Nanobody design against a RelE/ParE family toxin

The surface this nanobody covers is a helix bearing acidic and hydrophobic side chains, the loop that follows it, and the nearby N-terminal segment. It belongs to a RelE/ParE family toxin from a type II toxin-antitoxin system of Alphaproteobacteria. All structures and changes in binding described here come from computation, not from experiment.

Target sequence: MQPPVNVLQACFYMSKSGRQPVREWLLEMTREDRPTIGEDIKTLEYCWPVGMPRCRAIKGVRHMYEVRSNISDGRTARVLFLLNGGQMVLLHGFLK

Starting nanobody: EVQLVESGGGLVQAGGSLRLSCVASGIDLSNSGNAWYRQPPGNERDWVATISGTNTRYADSVKGRFTVSRDNAKNTLYLQMNSLEPEDTATYYCWDYFNRIWGQGTLVTVSS

Computed backbone of the complex, before any changes:
């Protein structure tokens, strides 16, 4: 039986000092919100491309995108990522 | 209420064709990726096809015979099945990736 094959593979950007900003940011999220953000990132591995409102191309920066997750208290979590071949490199996370 | 409803299943002779439909309500299919899965009698649910934007992907067993498509105006996912064989007999389900919801399924029976 053939399972679906992922289109992208998500990975955390790692700085020279070994820090992984998105991984660290996710650990700061609540137990309620963290899985929502993680599941949306994982979903993009299997269904790409996806447009607004789930995913936005970053104007003026080639291959850079933002995935959006609706989390608690009516807030939106946003994760910037760069596509590099089949890799989805997670660069920066923030709330808005 | 959010739901996916499949239709178009039935009994068809080998070599025949069917078109399955999956109508979404309460969600917009164009904001997500969508898939067809099938569950043959006595077996697990298997992936068949995925559409996301204009990108389509197929299981090896259906490539060249099945086509997945979407009509955004009708909020409907389609599966065109050609050159059907008895091994295609299954209950077919539609799936929405971001909303994580299944339809109820539609049975396709392919006779010799």
């Amino acid at each position: 039986m053939q399972p679906p094959v992922n289109v992208l593979q998500a990975c955390f950007y790692m700085s020279k000092s070994g820090r992984q900003p998105v991984r660290e940011w996710l650990l700061e999220m609540t137990r309620e919100d963290r899985p929502t953000i993680g599941e949306d990132i994982k979903t993009l591995e299997y269904c790409w491309p996806v447009g607004m409102p789930r995913c936005r191309a970053i104007k003026g920066v080639r291959h850079m995108y933002e995935v959006r997750s609706n989390i608690s208290d009516g807030r939106t979590a946003r994760v910037l990522f760069l596509l590099n071949g089949g890799q989805m490199v997670l660069l920066h996370g923030f709330l808005k | 209420e959010v739901q996916l409803v499949e239709s178009g299943g039935g009994l068809v002779q080998a070599g025949g064709s069917l078109r399955l439909s999956c109508v979404a309500s309460g969600i917009d299919l164009s904001n997500s990726g969508n898939a067809w899965y099938r569950q043959p009698p006595g077996n697990e649910r298997d992936w068949v096809a995925t559409i996301s934007g204009t990108n389509t992907r197929y299981a090896d067993s259906v490539k060249g015979r099945f086509t997945v498509s979407r009509d955004n105006a009708k909020n409907t996912l389609y599966l065109q099945m050609n050159s059907l064989e008895p091994e295609d007999t299954a209950t077919y389900y539609c799936w929405d990736y971001f909303n994580r919801i299944w339809g109820q399924g539609t049975l396709v029976t392919v006779s010799s």

At the start, the binder's CDR3 lies against the target helix from Glu39 to Cys47, CDR2 hydrogen-bonds to the backbone where that helix becomes a loop, and framework Trp47 rests on target Pro3 and Pro4. Each trial makes substitutions in the incumbent, the best design so far, and is judged against it.

Trial 1 makes S52G and Y97N. Binder Ser52 hydrogen-bonds to the backbone of target Cys47 and Pro49, and binder Tyr97 lies against target Thr43, Tyr46 and Cys47. The calculation strongly disfavors the pair. No reliable complex emerges; losing either the hydroxyl or the aromatic ring could be responsible.

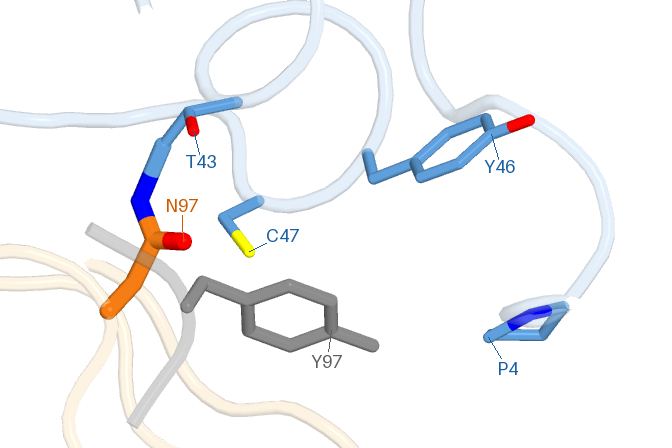
Y97N near target Thr43, Tyr46 and Cys47, with the old side chain gray, the new one orange and target residues blue. In every panel, a dashed line is a polar contact in that particular model; some don't hold up in repeat predictions, and the text doesn't count them.

Trial 2 makes G53K and T56I in CDR2. Binder Gly53 only grazes target Pro49, and Thr56 has no lasting contact. The pair is favored and becomes the incumbent. Lys53 lies against target Pro49 and Val50, with a backbone-to-backbone hydrogen bond to Pro49, while binder Asn31 trades its contact with target Pro53 for a backbone bond to Gly51. Ile56 stays off the target, so a closer fit around position 53 is the likelier cause, though neither substitution is tested alone.

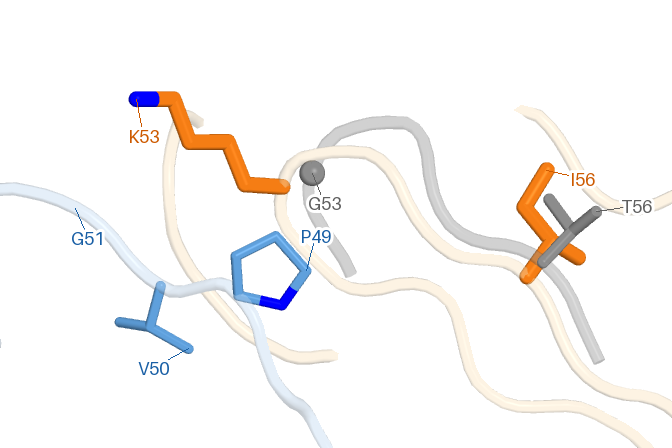
G53K and T56I with target Pro49, Val50 and Gly51.

Trial 3 combines N31Q, S52T and R100K. Binder Asn31 bonds to the target backbone at Gly51, Ser52 does so at Trp48 and Pro49, and Arg100 forms a salt bridge with target Asp40. This variant is heavily disfavored. Lys100 keeps the bridge, but the nanobody shifts, and its positions 31, 52, 53 and 55 lose their hydrogen bonds to the target loop. Threonine's extra methyl group may crowd this close approach.

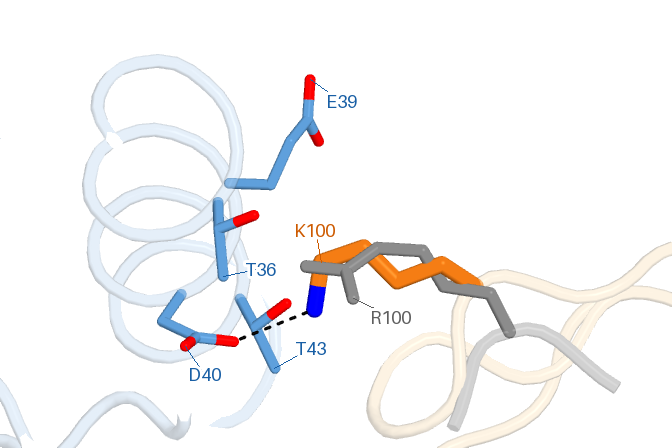
R100K beside target Glu39, Asp40 and Thr43.

Trial 4 joins N31Q and S52T with G33A. Binder Asn31 and Ser52 hold the target loop's backbone, while Gly33 just reaches target Cys47. The calculation goes strongly against the set. It yields no dependable binding geometry, but the resemblance to trial 3 casts suspicion on one or both shared substitutions.

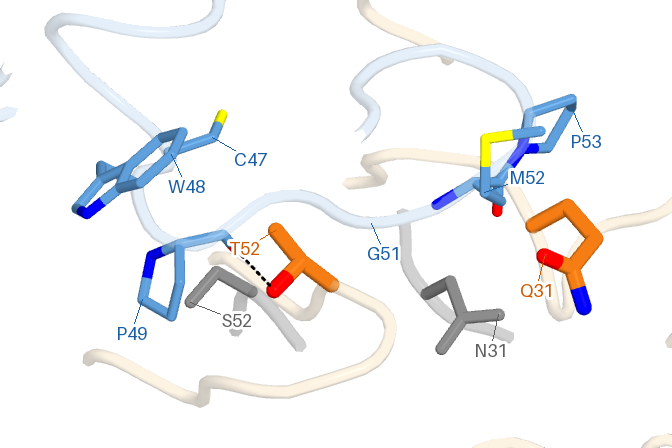
S52T and N31Q along the target stretch from Cys47 to Pro53.

Trial 5 makes T50F and F98L. Binder Thr50 brushes target Tyr46 and Cys47, and binder Phe98 sits among target Asp40, Thr43, Leu44, Val50 and Arg54. The pair is disfavored by a wide margin. The nanobody cannot be placed with confidence; a ring at 50 may be too bulky, or leucine may fill the pocket at 98 poorly.

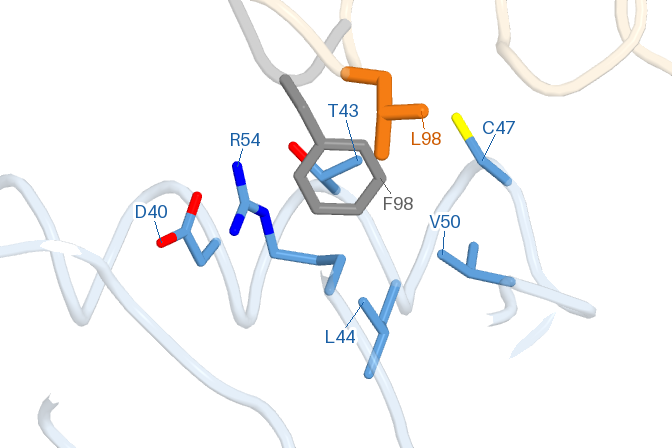
F98L among target Asp40, Thr43, Leu44, Val50 and Arg54.

Trial 6 tests R100K alone. Binder Arg100 leans on target Glu39 and pairs with target Asp40. The calculation is about indifferent, and the incumbent stays. Lys100 still touches Glu39 but loses the salt bridge, which suggests that this particular bridge adds little to predicted binding.

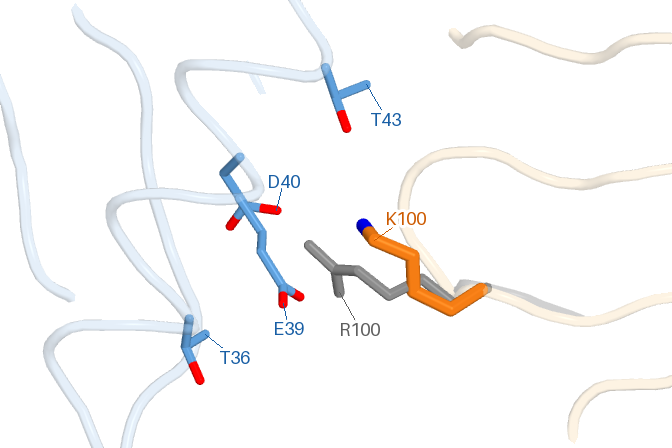
R100K with target Thr36, Glu39, Asp40 and Thr43.

Trial 7 changes CDR2 with S52T, N55D and R57L. The old side chains all hydrogen-bond to target backbone: Ser52 at Trp48 and Pro49, Asn55 at Trp48, and Arg57 at Val5 and Tyr46. The result is strongly disfavored, with no trustworthy complex. Aspartate and leucine side chains cannot donate hydrogen bonds to backbone carbonyls, which may add to any cost of threonine.

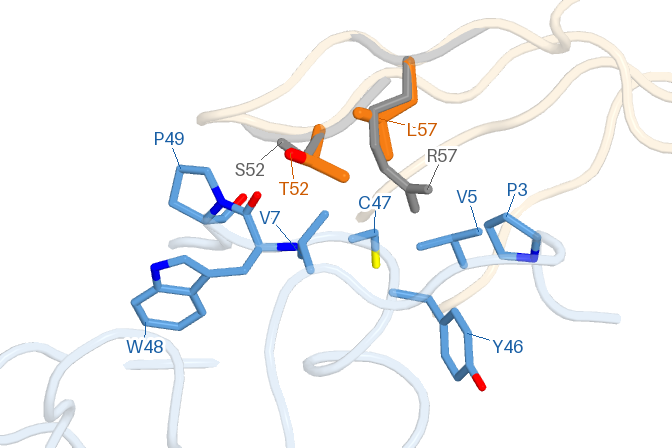
R57L and S52T, laid onto the earlier design's pose, near target Val5, Val7, Tyr46 and Pro49.

Trial 8 makes S52G, F98Y and R100M. Binder Ser52 bonds to the target loop, Phe98 sits between loop and helix, and Arg100 pairs with target Asp40. The calculation greatly prefers the incumbent. The variant's placement is uncertain, so the effects of losing a hydroxyl at 52, adding one at 98 and removing a charge at 100 cannot be separated.

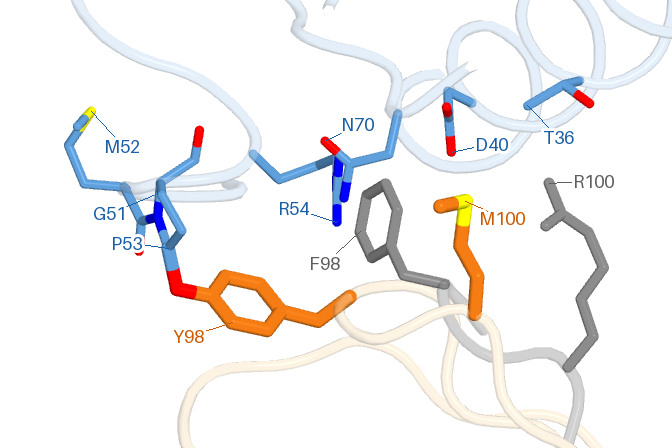
F98Y and R100M with target Asp40, Gly51, Met52 and Arg54.

Trial 9 makes K53W, Y97R and R100Y. Binder Lys53 contacts target Pro49 and Val50, Tyr97 covers target Thr43 and Cys47, and Arg100 meets target Glu39 and Asp40. These substitutions are sharply disfavored, and no convincing bound arrangement results. Replacing an aromatic ring with a charge against the helix is one possible cost among several.

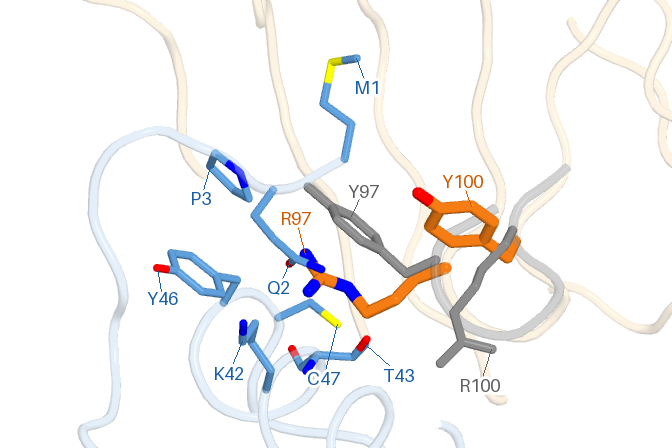
Y97R and R100Y, laid onto the earlier design's pose, near target Pro3, Lys42, Thr43 and Tyr46.

Trial 10 combines N31Q, N34L and R100K. Binder Asn31 bonds to target Gly51, Asn34 has no persistent contact, and Arg100 bridges to target Asp40. The calculation favors this set, and all three are carried forward. Gln31 keeps the backbone bond, Leu34 stays off the target, and Lys100 only skims the helix. Binder Asp46, Trp47 and Asp60 gain contacts at target Met1 or Gln2, while binder Asn55 releases the loop. The substituted residues' own contacts do not explain the gain; Leu34 might improve packing within the nanobody. Since N31Q and R100K are tolerated here, S52T becomes the main suspect in trial 3.

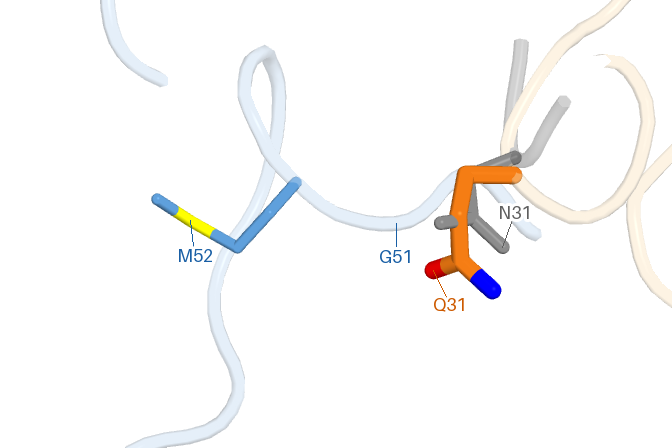
N31Q beside target Gly51 and Met52.

Trial 11 makes A59G and F98W. Binder Ala59 lightly touches target Gln2, and Phe98 occupies the pocket formed by target Asp40, Thr43, Leu44, Cys47, Val50 and Arg54. The pair is strongly disfavored. Trp98 keeps these neighbors except Cys47, and Gly59 still grazes Gln2, so contacts explain little. The larger ring may fit with strain, or glycine may loosen the binder's backbone.

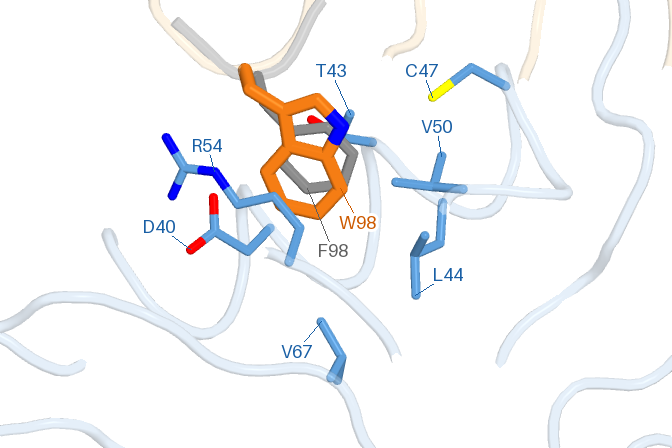
F98W among target Thr43, Leu44, Val50, Arg54 and Val67.

Trial 12 makes only F98Y, at the binder ring lying between the target helix and loop. The calculation disfavors it heavily. Tyr98 retains only target Arg54, and binder Ser52 and Lys53 lose packing against the loop. The added hydroxyl is the sole difference, and it probably finds neither room nor a partner in a largely nonpolar pocket.

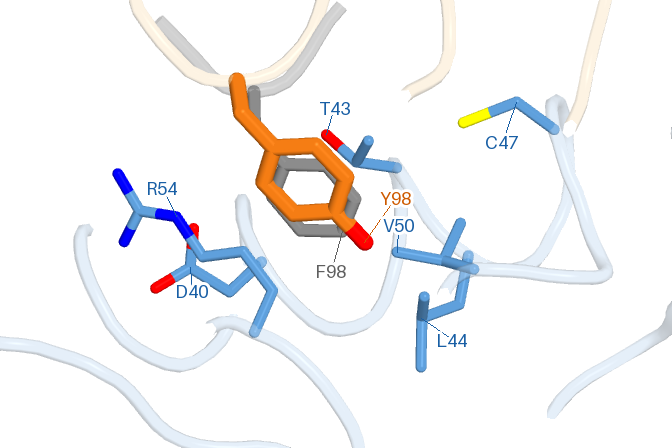
F98Y with target Leu44, Cys47, Val50 and Arg54.

Trial 13 tries F98E, replacing the binder ring whose neighbors include target Leu44, Val50 and Arg54. It is disfavored by a large margin. Glu98 forms a salt bridge with Arg54 but gives up the pocket packing, and binder Gln31 loses target Gly51. A charge pair at the rim apparently cannot replace buried nonpolar surface.

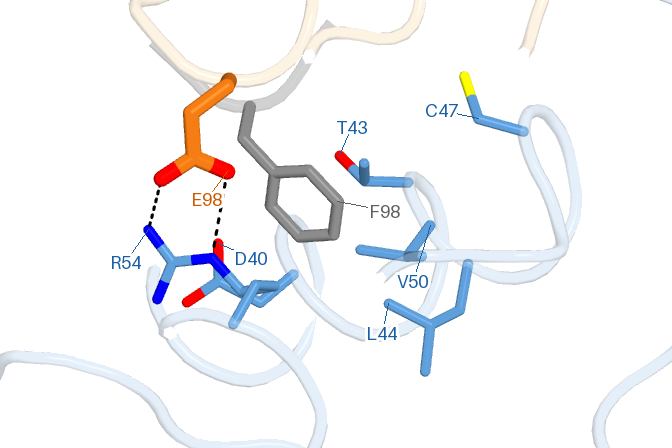
F98E with target Asp40, Leu44, Val50 and Arg54.

Trial 14 pairs K53N with F98L. Binder Lys53 lies along target Pro49 and Val50, and Phe98 fills the adjacent pocket. The calculation comes down firmly against the pair, by a large margin, and offers no credible complex. Leucine at 98 is shared with trial 5 and may be a poor stand-in for the flat ring, although the shorter side chain at 53 could also matter.

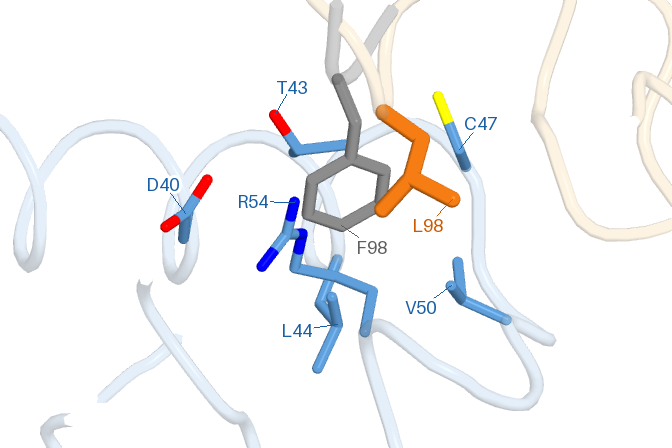
F98L near target Thr43, Leu44, Cys47 and Val50.

Trial 15 makes S32R, T54L and N99Q. Binder Ser32 and Thr54 just reach target Val50 and Pro49 respectively, and Asn99 hydrogen-bonds to target Arg54. The set is strongly disfavored. Leu54 settles on Pro49, but Arg32 and Gln99 find no stable partner, and binder Gln31 and Ser52 lose bonds to the target backbone. The new packing seems too little to repay the lost hydrogen bonds.

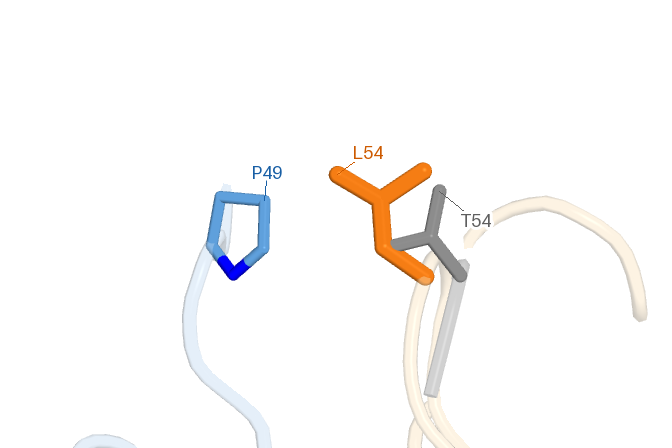
T54L beside target Pro49, with the old binder laid onto the new pose.

Trial 16 tests G33A alone. Binder Gly33 makes only glancing contact with target Cys47 and Val50. Alanine is favored by the calculation and enters the incumbent. It rests against Cys47, and binder Ser52 and Asn55 regain bonds to the target backbone at Pro49 and Trp48, although contacts with target Gln2 and between binder Phe98 and Cys47 lapse. The methyl group probably fills a small gap and helps seat CDR2. This also points toward S52T as the problem in trial 4.

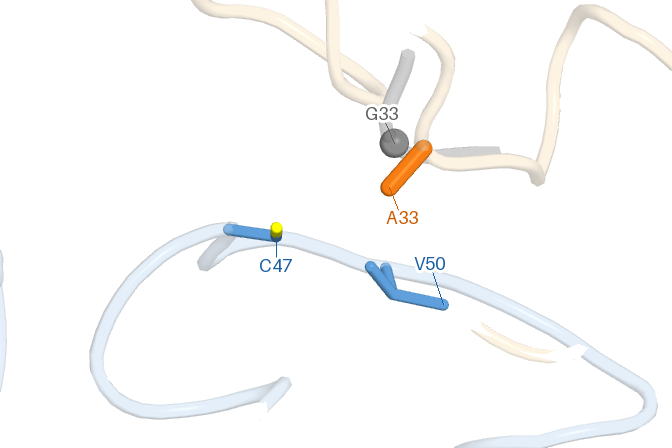
G33A next to target Cys47 and Val50.

Trial 17 makes Y97M and F98L. Binder Tyr97 touches target Pro3, Thr43 and Cys47, and Phe98 occupies its pocket. The pair is greatly disfavored, and no reliable placement is found. Flexible aliphatic side chains may not reproduce the broad packing of the adjacent rings.

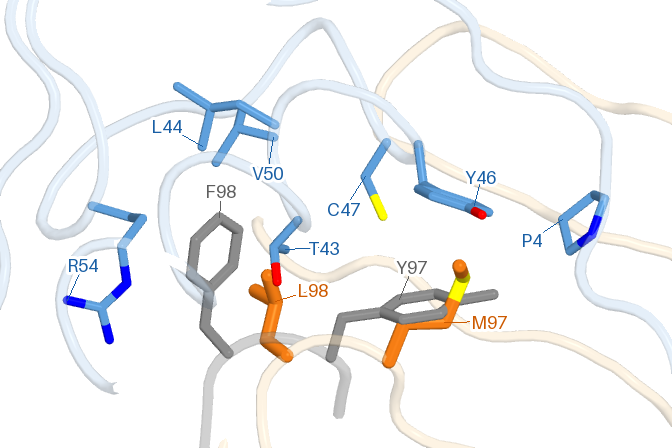
F98L and Y97M with target Thr43, Leu44, Tyr46, Cys47 and Val50.

The best design overall is that of trial 16, carrying N31Q, G33A, N34L, G53K, T56I and R100K. The calculation strongly favors it over the starting nanobody, and its interface is predicted with confidence.

Final nanobody: EVQLVESGGGLVQAGGSLRLSCVASGIDLSQSALAWYRQPPGNERDWVATISKTNIRYADSVKGRFTVSRDNAKNTLYLQMNSLEPEDTATYYCWDYFNKIWGQGTLVTVSS

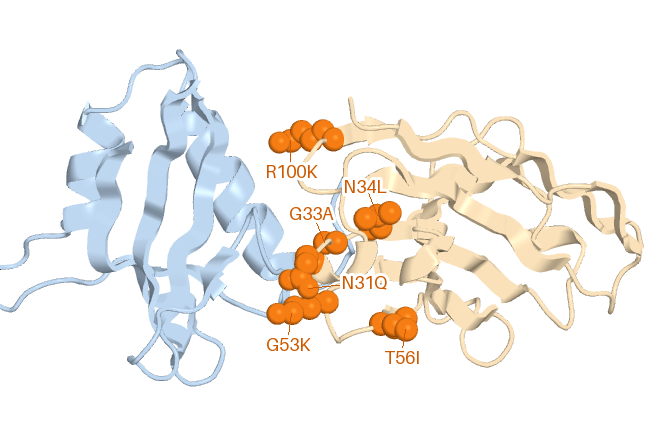
The whole final complex, with the target pale blue, the binder pale orange and side chains that differ from the start as orange spheres.

Against this target, the predictions most clearly favor phenylalanine at binder position 98, between the helix and target Val50 and Arg54. Tyrosine and glutamate are each strongly disfavored alone, and leucine and tryptophan appear only in disfavored combinations. Beside it, the favored designs keep Tyr97 against target Thr43 and Cys47, and the best has Asn99 bonded to target Arg54. At binder position 100, near the helix's acidic residues, arginine and lysine do about equally well.

Along the target loop, the predictions favor close packing and hydrogen bonds to backbone. The binder supplies these through a small Ala33 on target Cys47, the polar side chains of Ser52, Asn55 and Arg57, and the main chain of Gln31 and Lys53. Its aromatic Tyr37, Trp47, Trp95 and Trp102 meet the target's N-terminal segment. The changes to avoid are added polarity or altered shape at 98 and, on evidence from combined substitutions only, glycine or threonine at 52, loss of the ring at 97, and removal of CDR2's hydrogen-bond donors.